Client: The target is a MarR family transcriptional regulator: MEFVVKRVYEQPDPDDGYRALVDRLWPRGMRKDKAAIDEWAKDLAPSAELRSWYHQDLDARREEFAARYREELSASEAVEDFLRRTGGQERVTLLYAARDTQHNHALVLRDVLQEAAAKG

The starting binder is a nanobody of 119 residues: EVQLVESGGGLVQPGGSLTLSCAASGSISSIYLMAWYRQAPGKKRELVAGIFKRGFIFYMDSVKGRFTISRDNAKNSVYLQMNSLRAEDTAVYYCAASTRSGGRITDYWGQGTLVTVSS

Here is the predicted structure of the unmutated complex.
């Protein structure tokens, strides 16, 4: 099973496989009937507290955000539950709204999911 | 309110060692993360290492294997053992504590302690 990331605003592709939105808030300007998502996985998104904290100073807090988000995921059953729900999929595409494609929570989550799936 | 006091900074030769200490006082029951940061002259403050209340520890790659963070809950203190020091480790080192209360994360900072690695 492969985990990949993709901006939710990019056109859906049949090769995306299982499409999971991993934002806490619904993407601005995205109609639900056009989003082509299989699951809105809010329980995998960073907490509201962490998101608010991070957005106060994105550049200064980028590295700390990754550490704090990993700790939130480790304290939750959401990762194991998600792996159980997607166990039969060949590819899972994690959808996110953030404009920065190189520094976003979906990349951290992809790594966490890949690590957890490898142990399982 | 949380107050943080760092100590242990100083001048050391390359390859040397120092131990930094940070004592927390005040409303410490809500602290969930204590971390060390550093700021070299002309550079942005950067994360070094941290320890969560639940015991999860992390290090930035630049210090992994050389620095060790530890905690003494009885003294409400964290320590940073810095070994194999290099010139690029020269910085003011700051202790930080993060609290989680009322749906908000709040950060508190110490005054900093200077570490100079020089021949």
């Amino acid at each position: 099973m492969e985990f990949v990331v993709k901006r939710v605003y990019e056109q859906p592709d049949p090769d995306d496989g299982y499409r999971a939105l991993v934002d806490r808030l619904w993407p601005r300007g995205m109609r639900k009937d056009k989003a082509a998502i299989d699951e809105w996985a809010k329980d995998l998104a960073p907490s509201a507290e962490l998101r608010s904290w991070y957005h106060q100073d994105l550049d200064a807090r980028r590295e700390e955000f990754a550490a704090r988000y990993r700790e939130e995921l480790s304290a939750s059953e959401a990762v194991e539950d998600f792996l159980r729900r997607t166990g039969g999929q060949e590819r899972v595409t994690l959808l996110y709204a953030a404009r920065d494609t190189q520094h976003n929570h979906a990349l951290v989550l992809r790594d966490v999911l890949q690590e957890a799936a490898a142990k399982g | 309110e949380v107050q943080l006091v760092e100590s242990g900074g100083g001048l050391v030769q390359p390859g040397g060692s120092l131990t930094l200490s940070c004592a927390a006082s005040g409303s410490i029951s809500s602290i969930y993360l204590m971390a060390w940061y550093r700021q070299a002259p002309g550079k942005k403050r950067e994360l070094v290492a941290g320890i969560f209340k639940r015991g999860f520890i992390f290090y930035m790659d630049s210090v992994k294997g050389r620095f060790t963070i530890s905690r003494d809950n009885a003294k409400n203190s964290v320590y940073l053992q810095m070994n194999s020091l290099r010139a690029e480790d020269t910085a003011v080192y700051y202790c930080a504590a993060s609290t989680r209360s009322g749906g908000r994360i709040t950060d508190y900072w110490g005054q900093g302690t200077l570490v100079t690695v020089s021949s």

Where do they meet?

Consultant: On a mostly helical surface of the target, which includes Glu49, Leu50, Trp53 and a stretch from Arg61 to Ala75 that is rich in glutamate and arginine. All three CDR loops of the nanobody touch it, as does some of its framework. Numbering is sequential along each chain and follows no antibody scheme. Every structure and outcome here is a computed prediction, not a measurement.

Client: Is F52S, in the binder's CDR2, a favourable change?

Consultant: No, it is predicted to be strongly unfavourable. Phe52 rests against the target's Ala67, Arg68 and Glu71. Serine is small and polar, so probably cannot cover that patch, and the mutant has no reliable placement on the target.

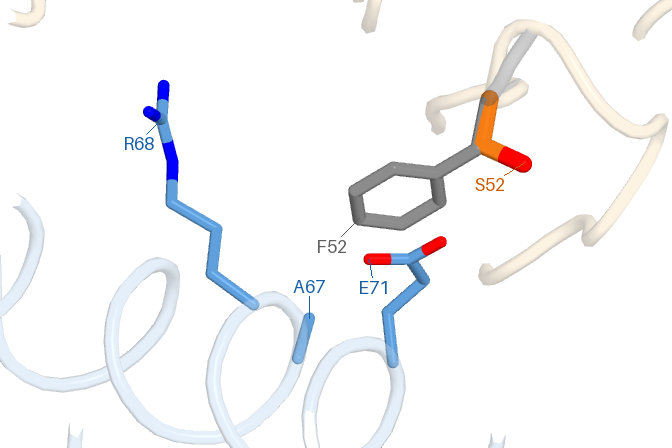
F52S overlaid on the earlier pose, with the old side chain gray, the new one orange, and target Ala67, Arg68 and Glu71 blue. The close-ups each come from a single predicted structure, whose polar contacts are dashed; the discussion ignores those that don't recur across predictions.

Client: Which way does binding move with L33F, in CDR1?

Consultant: Predicted binding stays about flat. Leu33 lies against the target's Arg68, and phenylalanine keeps that contact while also reaching Glu64. The larger side chain seems to fit without paying off, so the starting design remains the current lead.

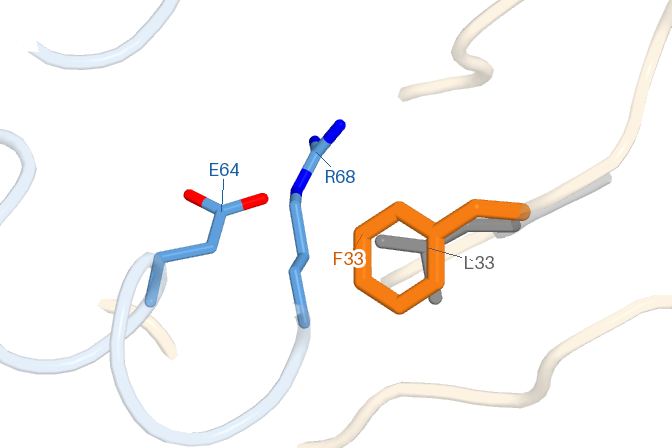
L33F beside target Glu64 and Arg68.

Client: Does F52L reduce the binder's hold?

Consultant: Yes, the modelled hold is greatly reduced, and no dependable pose emerges. Leucine is still hydrophobic, which suggests that the patch at target Ala67, Arg68 and Glu71 also needs the size or flat face of the ring.

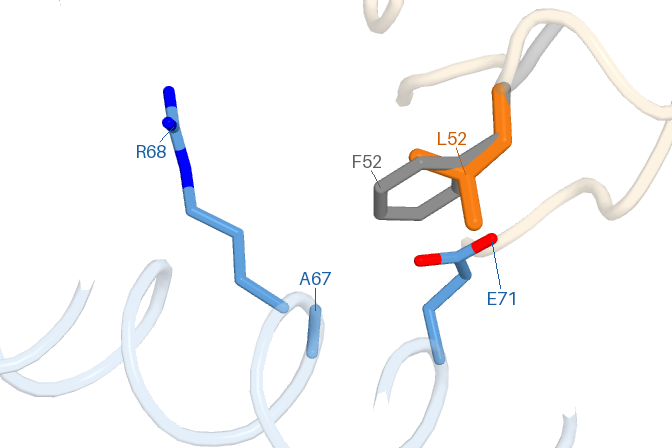
F52L on the earlier pose, with target Ala67, Arg68 and Glu71.

Client: Does the F56R mutant, in CDR2, retain less affinity than the current lead?

Consultant: No, it is predicted to have more. Phe56 simply leans on the target's Glu71. Arginine keeps that contact and adds a salt bridge to it, along with a hydrogen bond to the target's Ala67 backbone and packing against Arg70. A long, positive side chain plausibly suits this acidic neighbour better than a ring does. F56R is carried forward in the current lead.

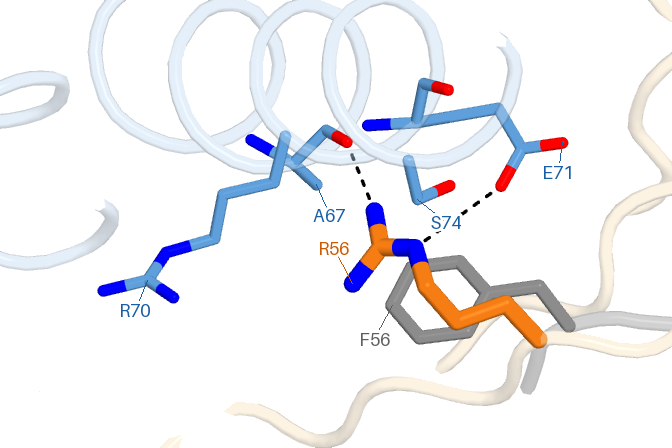
F56R among target Ala67, Arg70, Glu71 and Ser74.

Client: Does I105K, in CDR3, weaken the interaction?

Consultant: Yes, the prediction is far weaker, with no trustworthy bound arrangement. Ile105 nestles against the target's Glu49, Leu50 and Trp53. Although lysine might pair with the glutamate, the leucine and tryptophan make this a largely nonpolar spot, where burying a charge is probably costly.

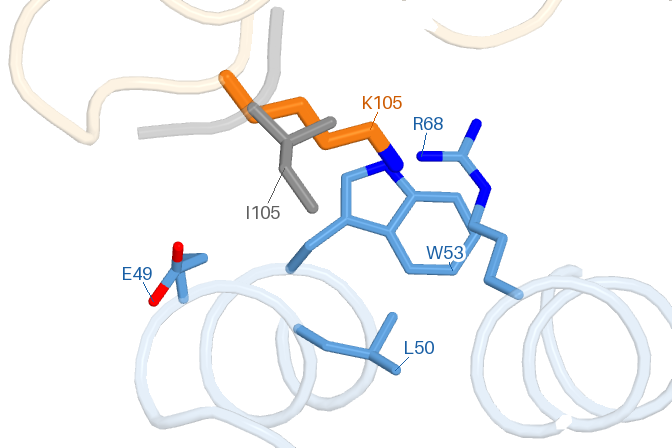
I105K on the earlier pose, near target Glu49, Leu50, Trp53 and Arg68.

Client: Is S98R, also in CDR3, favourable for binding?

Consultant: No, it is computed to be very unfavourable. Ser98 hydrogen bonds to the target's Arg68, whereas the mutant cannot be placed with confidence. A likely reason is that arginine brings both bulk and a positive charge up against that target arginine.

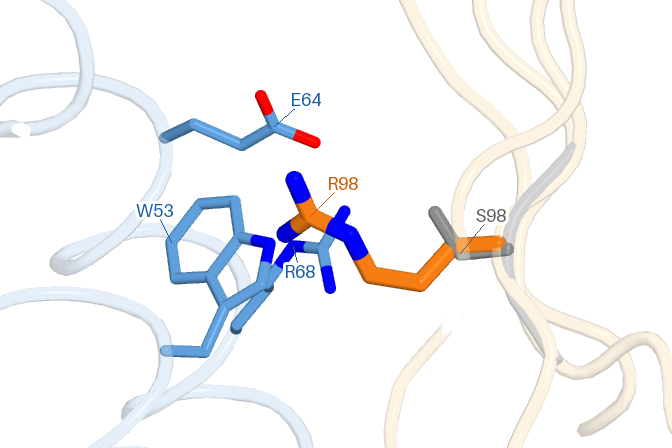
S98R on the earlier pose, with target Trp53, Glu64 and Arg68.

Client: In which direction does F52Q take binding?

Consultant: Steeply downward in the prediction, leaving the pose uncertain. Glutamine has more reach than serine, but its polar amide is presumably a poor substitute for a ring lying across target Ala67, Arg68 and Glu71.

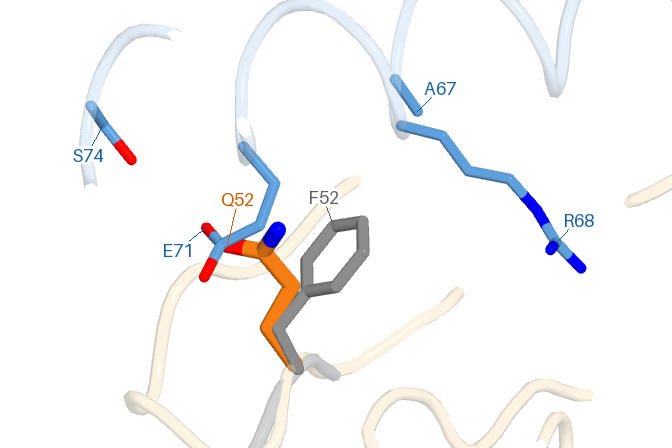
F52Q on the earlier pose, beside target Ala67, Arg68, Glu71 and Ser74.

Client: Does F52I loosen the hold on the target?

Consultant: Yes, the expected hold is much looser, and no convincing complex forms. Isoleucine is nonpolar and branched, like leucine, and appears just as unable to reproduce the broad contact of the binder's Phe52.

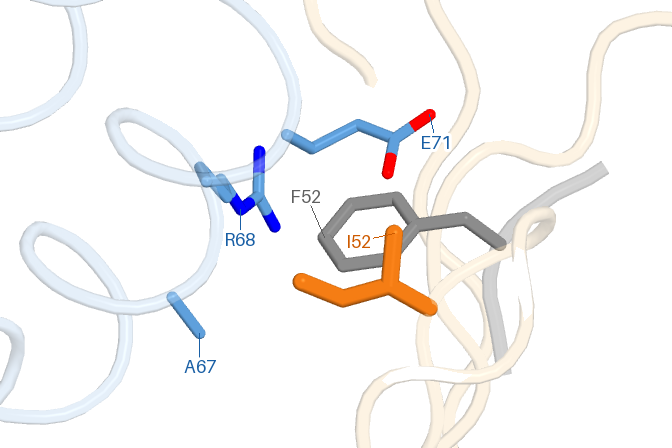
F52I with target Ala67, Arg68 and Glu71.

Client: Does R54T, in CDR2, leave less affinity than the current lead has?

Consultant: Yes, much less is predicted. Arg54 forms a salt bridge with the target's Glu71, hydrogen bonds to both the side chain and backbone of Ser74, and touches Ala75. Threonine manages only a hydrogen bond to Glu71, probably because it lacks both the charge and the length.

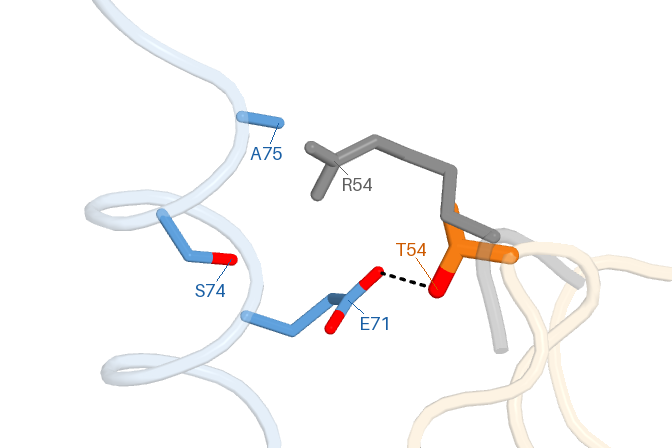
R54T near target Glu71, Ser74 and Ala75.

Client: Is the interaction weaker with R100H, in CDR3?

Consultant: Yes, it is modelled as far weaker. Arg100 makes a salt bridge with the target's Glu72. Histidine, shorter and mostly uncharged at neutral pH, loses it and only grazes target Glu49. That points to the charge pair as an important anchor.

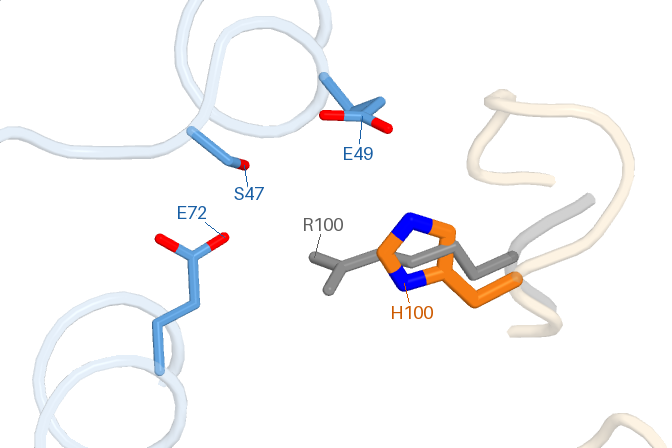
R100H with target Ser47, Glu49 and Glu72.

Client: Would R54N count as a favourable mutation?

Consultant: No, the prediction is heavily against it. Asparagine hydrogen bonds to target Glu71, but the salt bridge and the contacts with Ser74 and Ala75 disappear. A neutral hydrogen bond apparently cannot replace what arginine supplies.

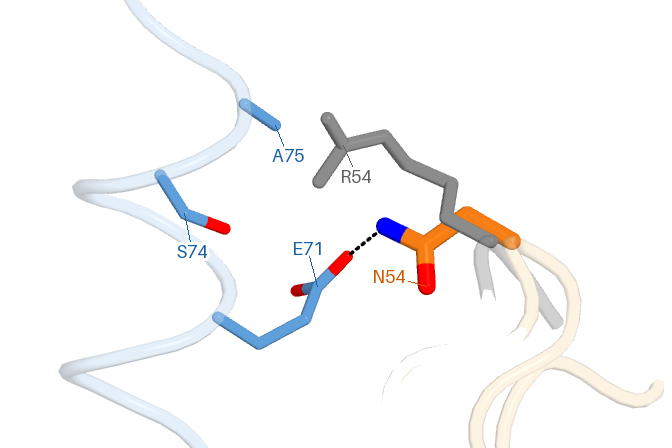
R54N beside target Glu71, Ser74 and Ala75.

Client: Where does binding go with R104L, in CDR3?

Consultant: Predicted binding falls sharply, and the mutant finds no reliable pose. Arg104 only brushes the target's Glu49, so the contacts do not explain a loss this large. An effect on loop shape or overall charge is possible, but that is conjecture.

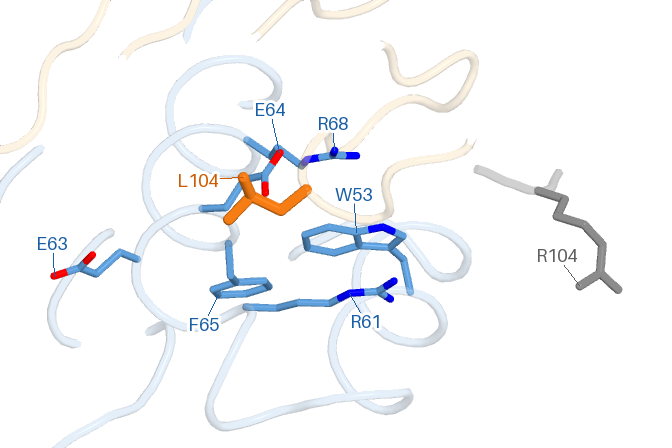
R104L on the earlier pose, with target residues including Trp53, Arg61, Glu64 and Arg68.

Client: Does R54Y reduce how well the binder holds on?

Consultant: Yes, the computed hold is severely reduced, with no credible placement. Tyrosine is large but neutral, so it cannot restore the salt bridge to target Glu71, and its rigid ring may fit poorly where arginine extends towards Ser74 and Ala75.

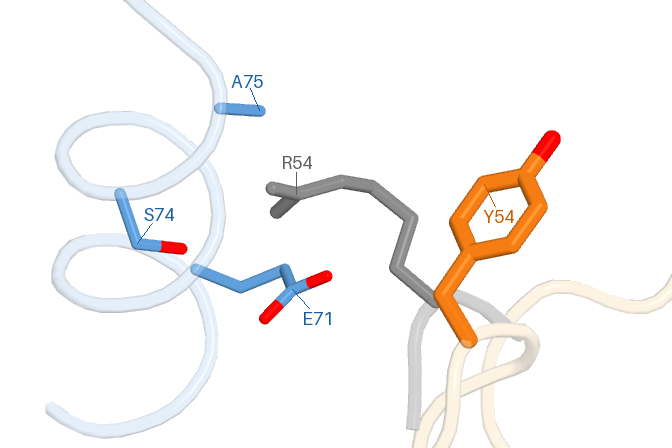
R54Y with target Glu71, Ser74 and Ala75.

Client: Does the R54S mutant keep less affinity than the current lead?

Consultant: Yes, its predicted affinity is lower, though the drop is smaller than for the other replacements of Arg54. Like threonine and asparagine, serine retains only a hydrogen bond to target Glu71. Lost charge and reach could account for the decline, but the contacts do not show why serine suffers less.

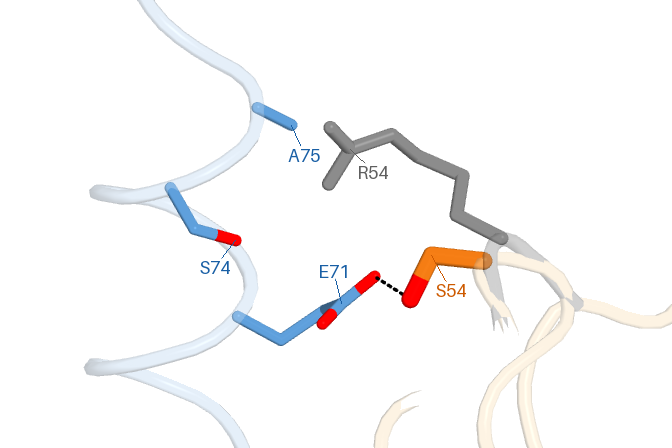
R54S next to target Glu71, Ser74 and Ala75.

Client: Does L33K weaken the interaction?

Consultant: Yes, it is expected to weaken it greatly, and the bound pose becomes doubtful. Leucine and phenylalanine both sit acceptably against the target's Arg68. Lysine probably spoils that packing by setting one positive charge beside another.

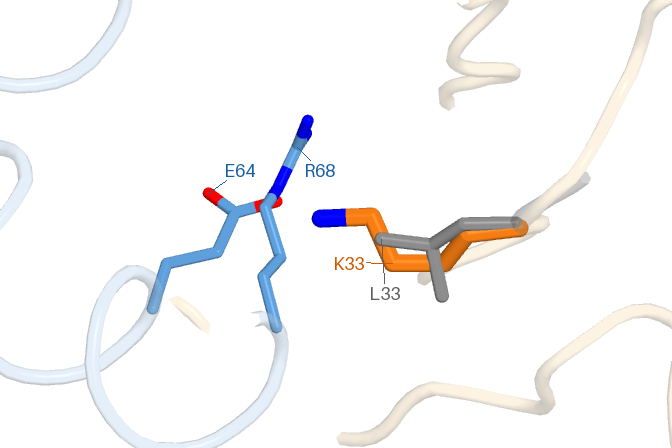
L33K on the earlier pose, near target Glu64 and Arg68.

Client: Is F52N a change for the better?

Consultant: No, it is predicted to be much worse, with no well-defined complex. Asparagine is short and polar, and like the other substitutes for the binder's Phe52 it lacks the aromatic face that seems to suit target Ala67, Arg68 and Glu71.

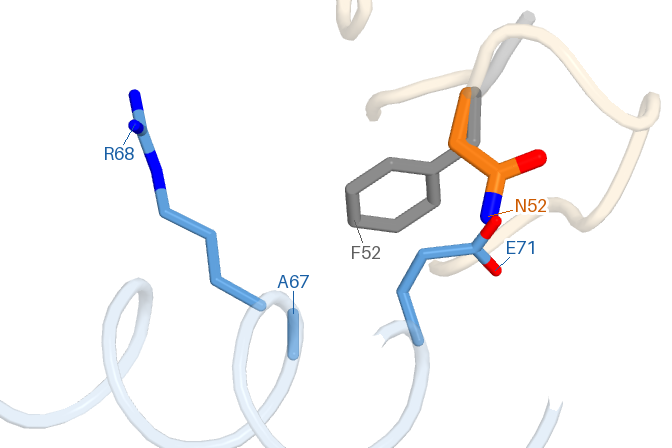
F52N on the earlier pose, beside target Ala67, Arg68 and Glu71.

Client: Which way does D107E, in CDR3, move binding?

Consultant: Upward, according to the prediction. In the current lead, Asp107 hydrogen bonds to the target's Trp53 and forms salt bridges with Arg61 and Arg68. Glutamate preserves all of these and also packs against Trp53, as aspartate does in the starting design. Its extra methylene may let the acid reach its partners more comfortably, enough to offset coming near the like charge of target Glu64. D107E joins F56R in the current lead.

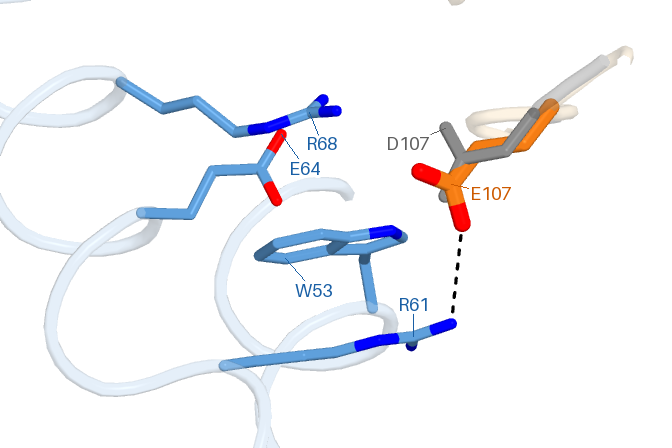
D107E among target Trp53, Arg61, Glu64 and Arg68.

Client: Which design is best overall?

Consultant: F56R+D107E. It is predicted to bind far better than the starting design, although confidence in its modelled interface is only moderate. Its sequence is: EVQLVESGGGLVQPGGSLTLSCAASGSISSIYLMAWYRQAPGKKRELVAGIFKRGRIFYMDSVKGRFTISRDNAKNSVYLQMNSLRAEDTAVYYCAASTRSGGRITEYWGQGTLVTVSS

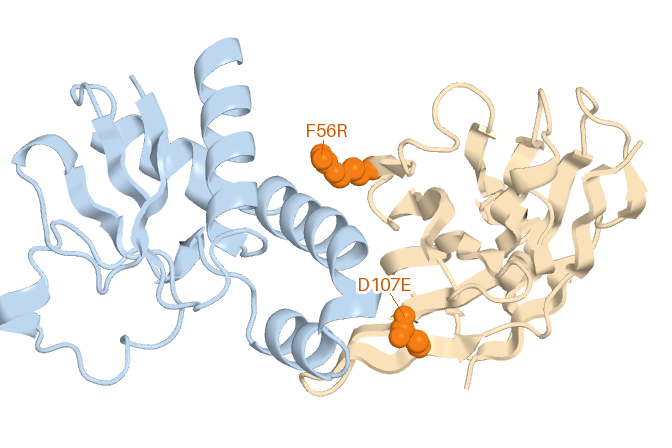
The whole final complex, with the target pale blue, the binder pale orange, and the F56R+D107E side chains as orange spheres.

Client: What does this target want from a binder?

Consultant: The predictions favour nonpolar packing flanked by matched charges, much of it organised around the target's Arg68. In the final model, the binder's Tyr32 and Ser98 hydrogen bond to that arginine, Leu33 and Phe52 lie against it, and Glu107 pairs with its charge. Binder position 52 does best with phenylalanine, though no other aromatic residue is compared. Position 33 accepts leucine or phenylalanine, 98 suits a small polar side chain, and 107 prefers the longer acid. The binder's Ile105 supplies a nonpolar contact for target Leu50 and Trp53.

Towards the target's Glu71 and Glu72, the predictions favour arginine at binder positions 54, 56 and 100. The reason is least secure for Arg56: in the final model it packs against target Glu71 without the salt bridge and sits near the positive Arg70. The binder's Tyr37, Leu47, Phe58 and Met60 also touch the target, but no mutant tests their importance.

The changes to avoid, on these predictions, are removing the ring at binder position 52, introducing positive charge at 33, 98 or 105, and giving up the arginine at 54, 100 or 104, even where its visible contact is slight.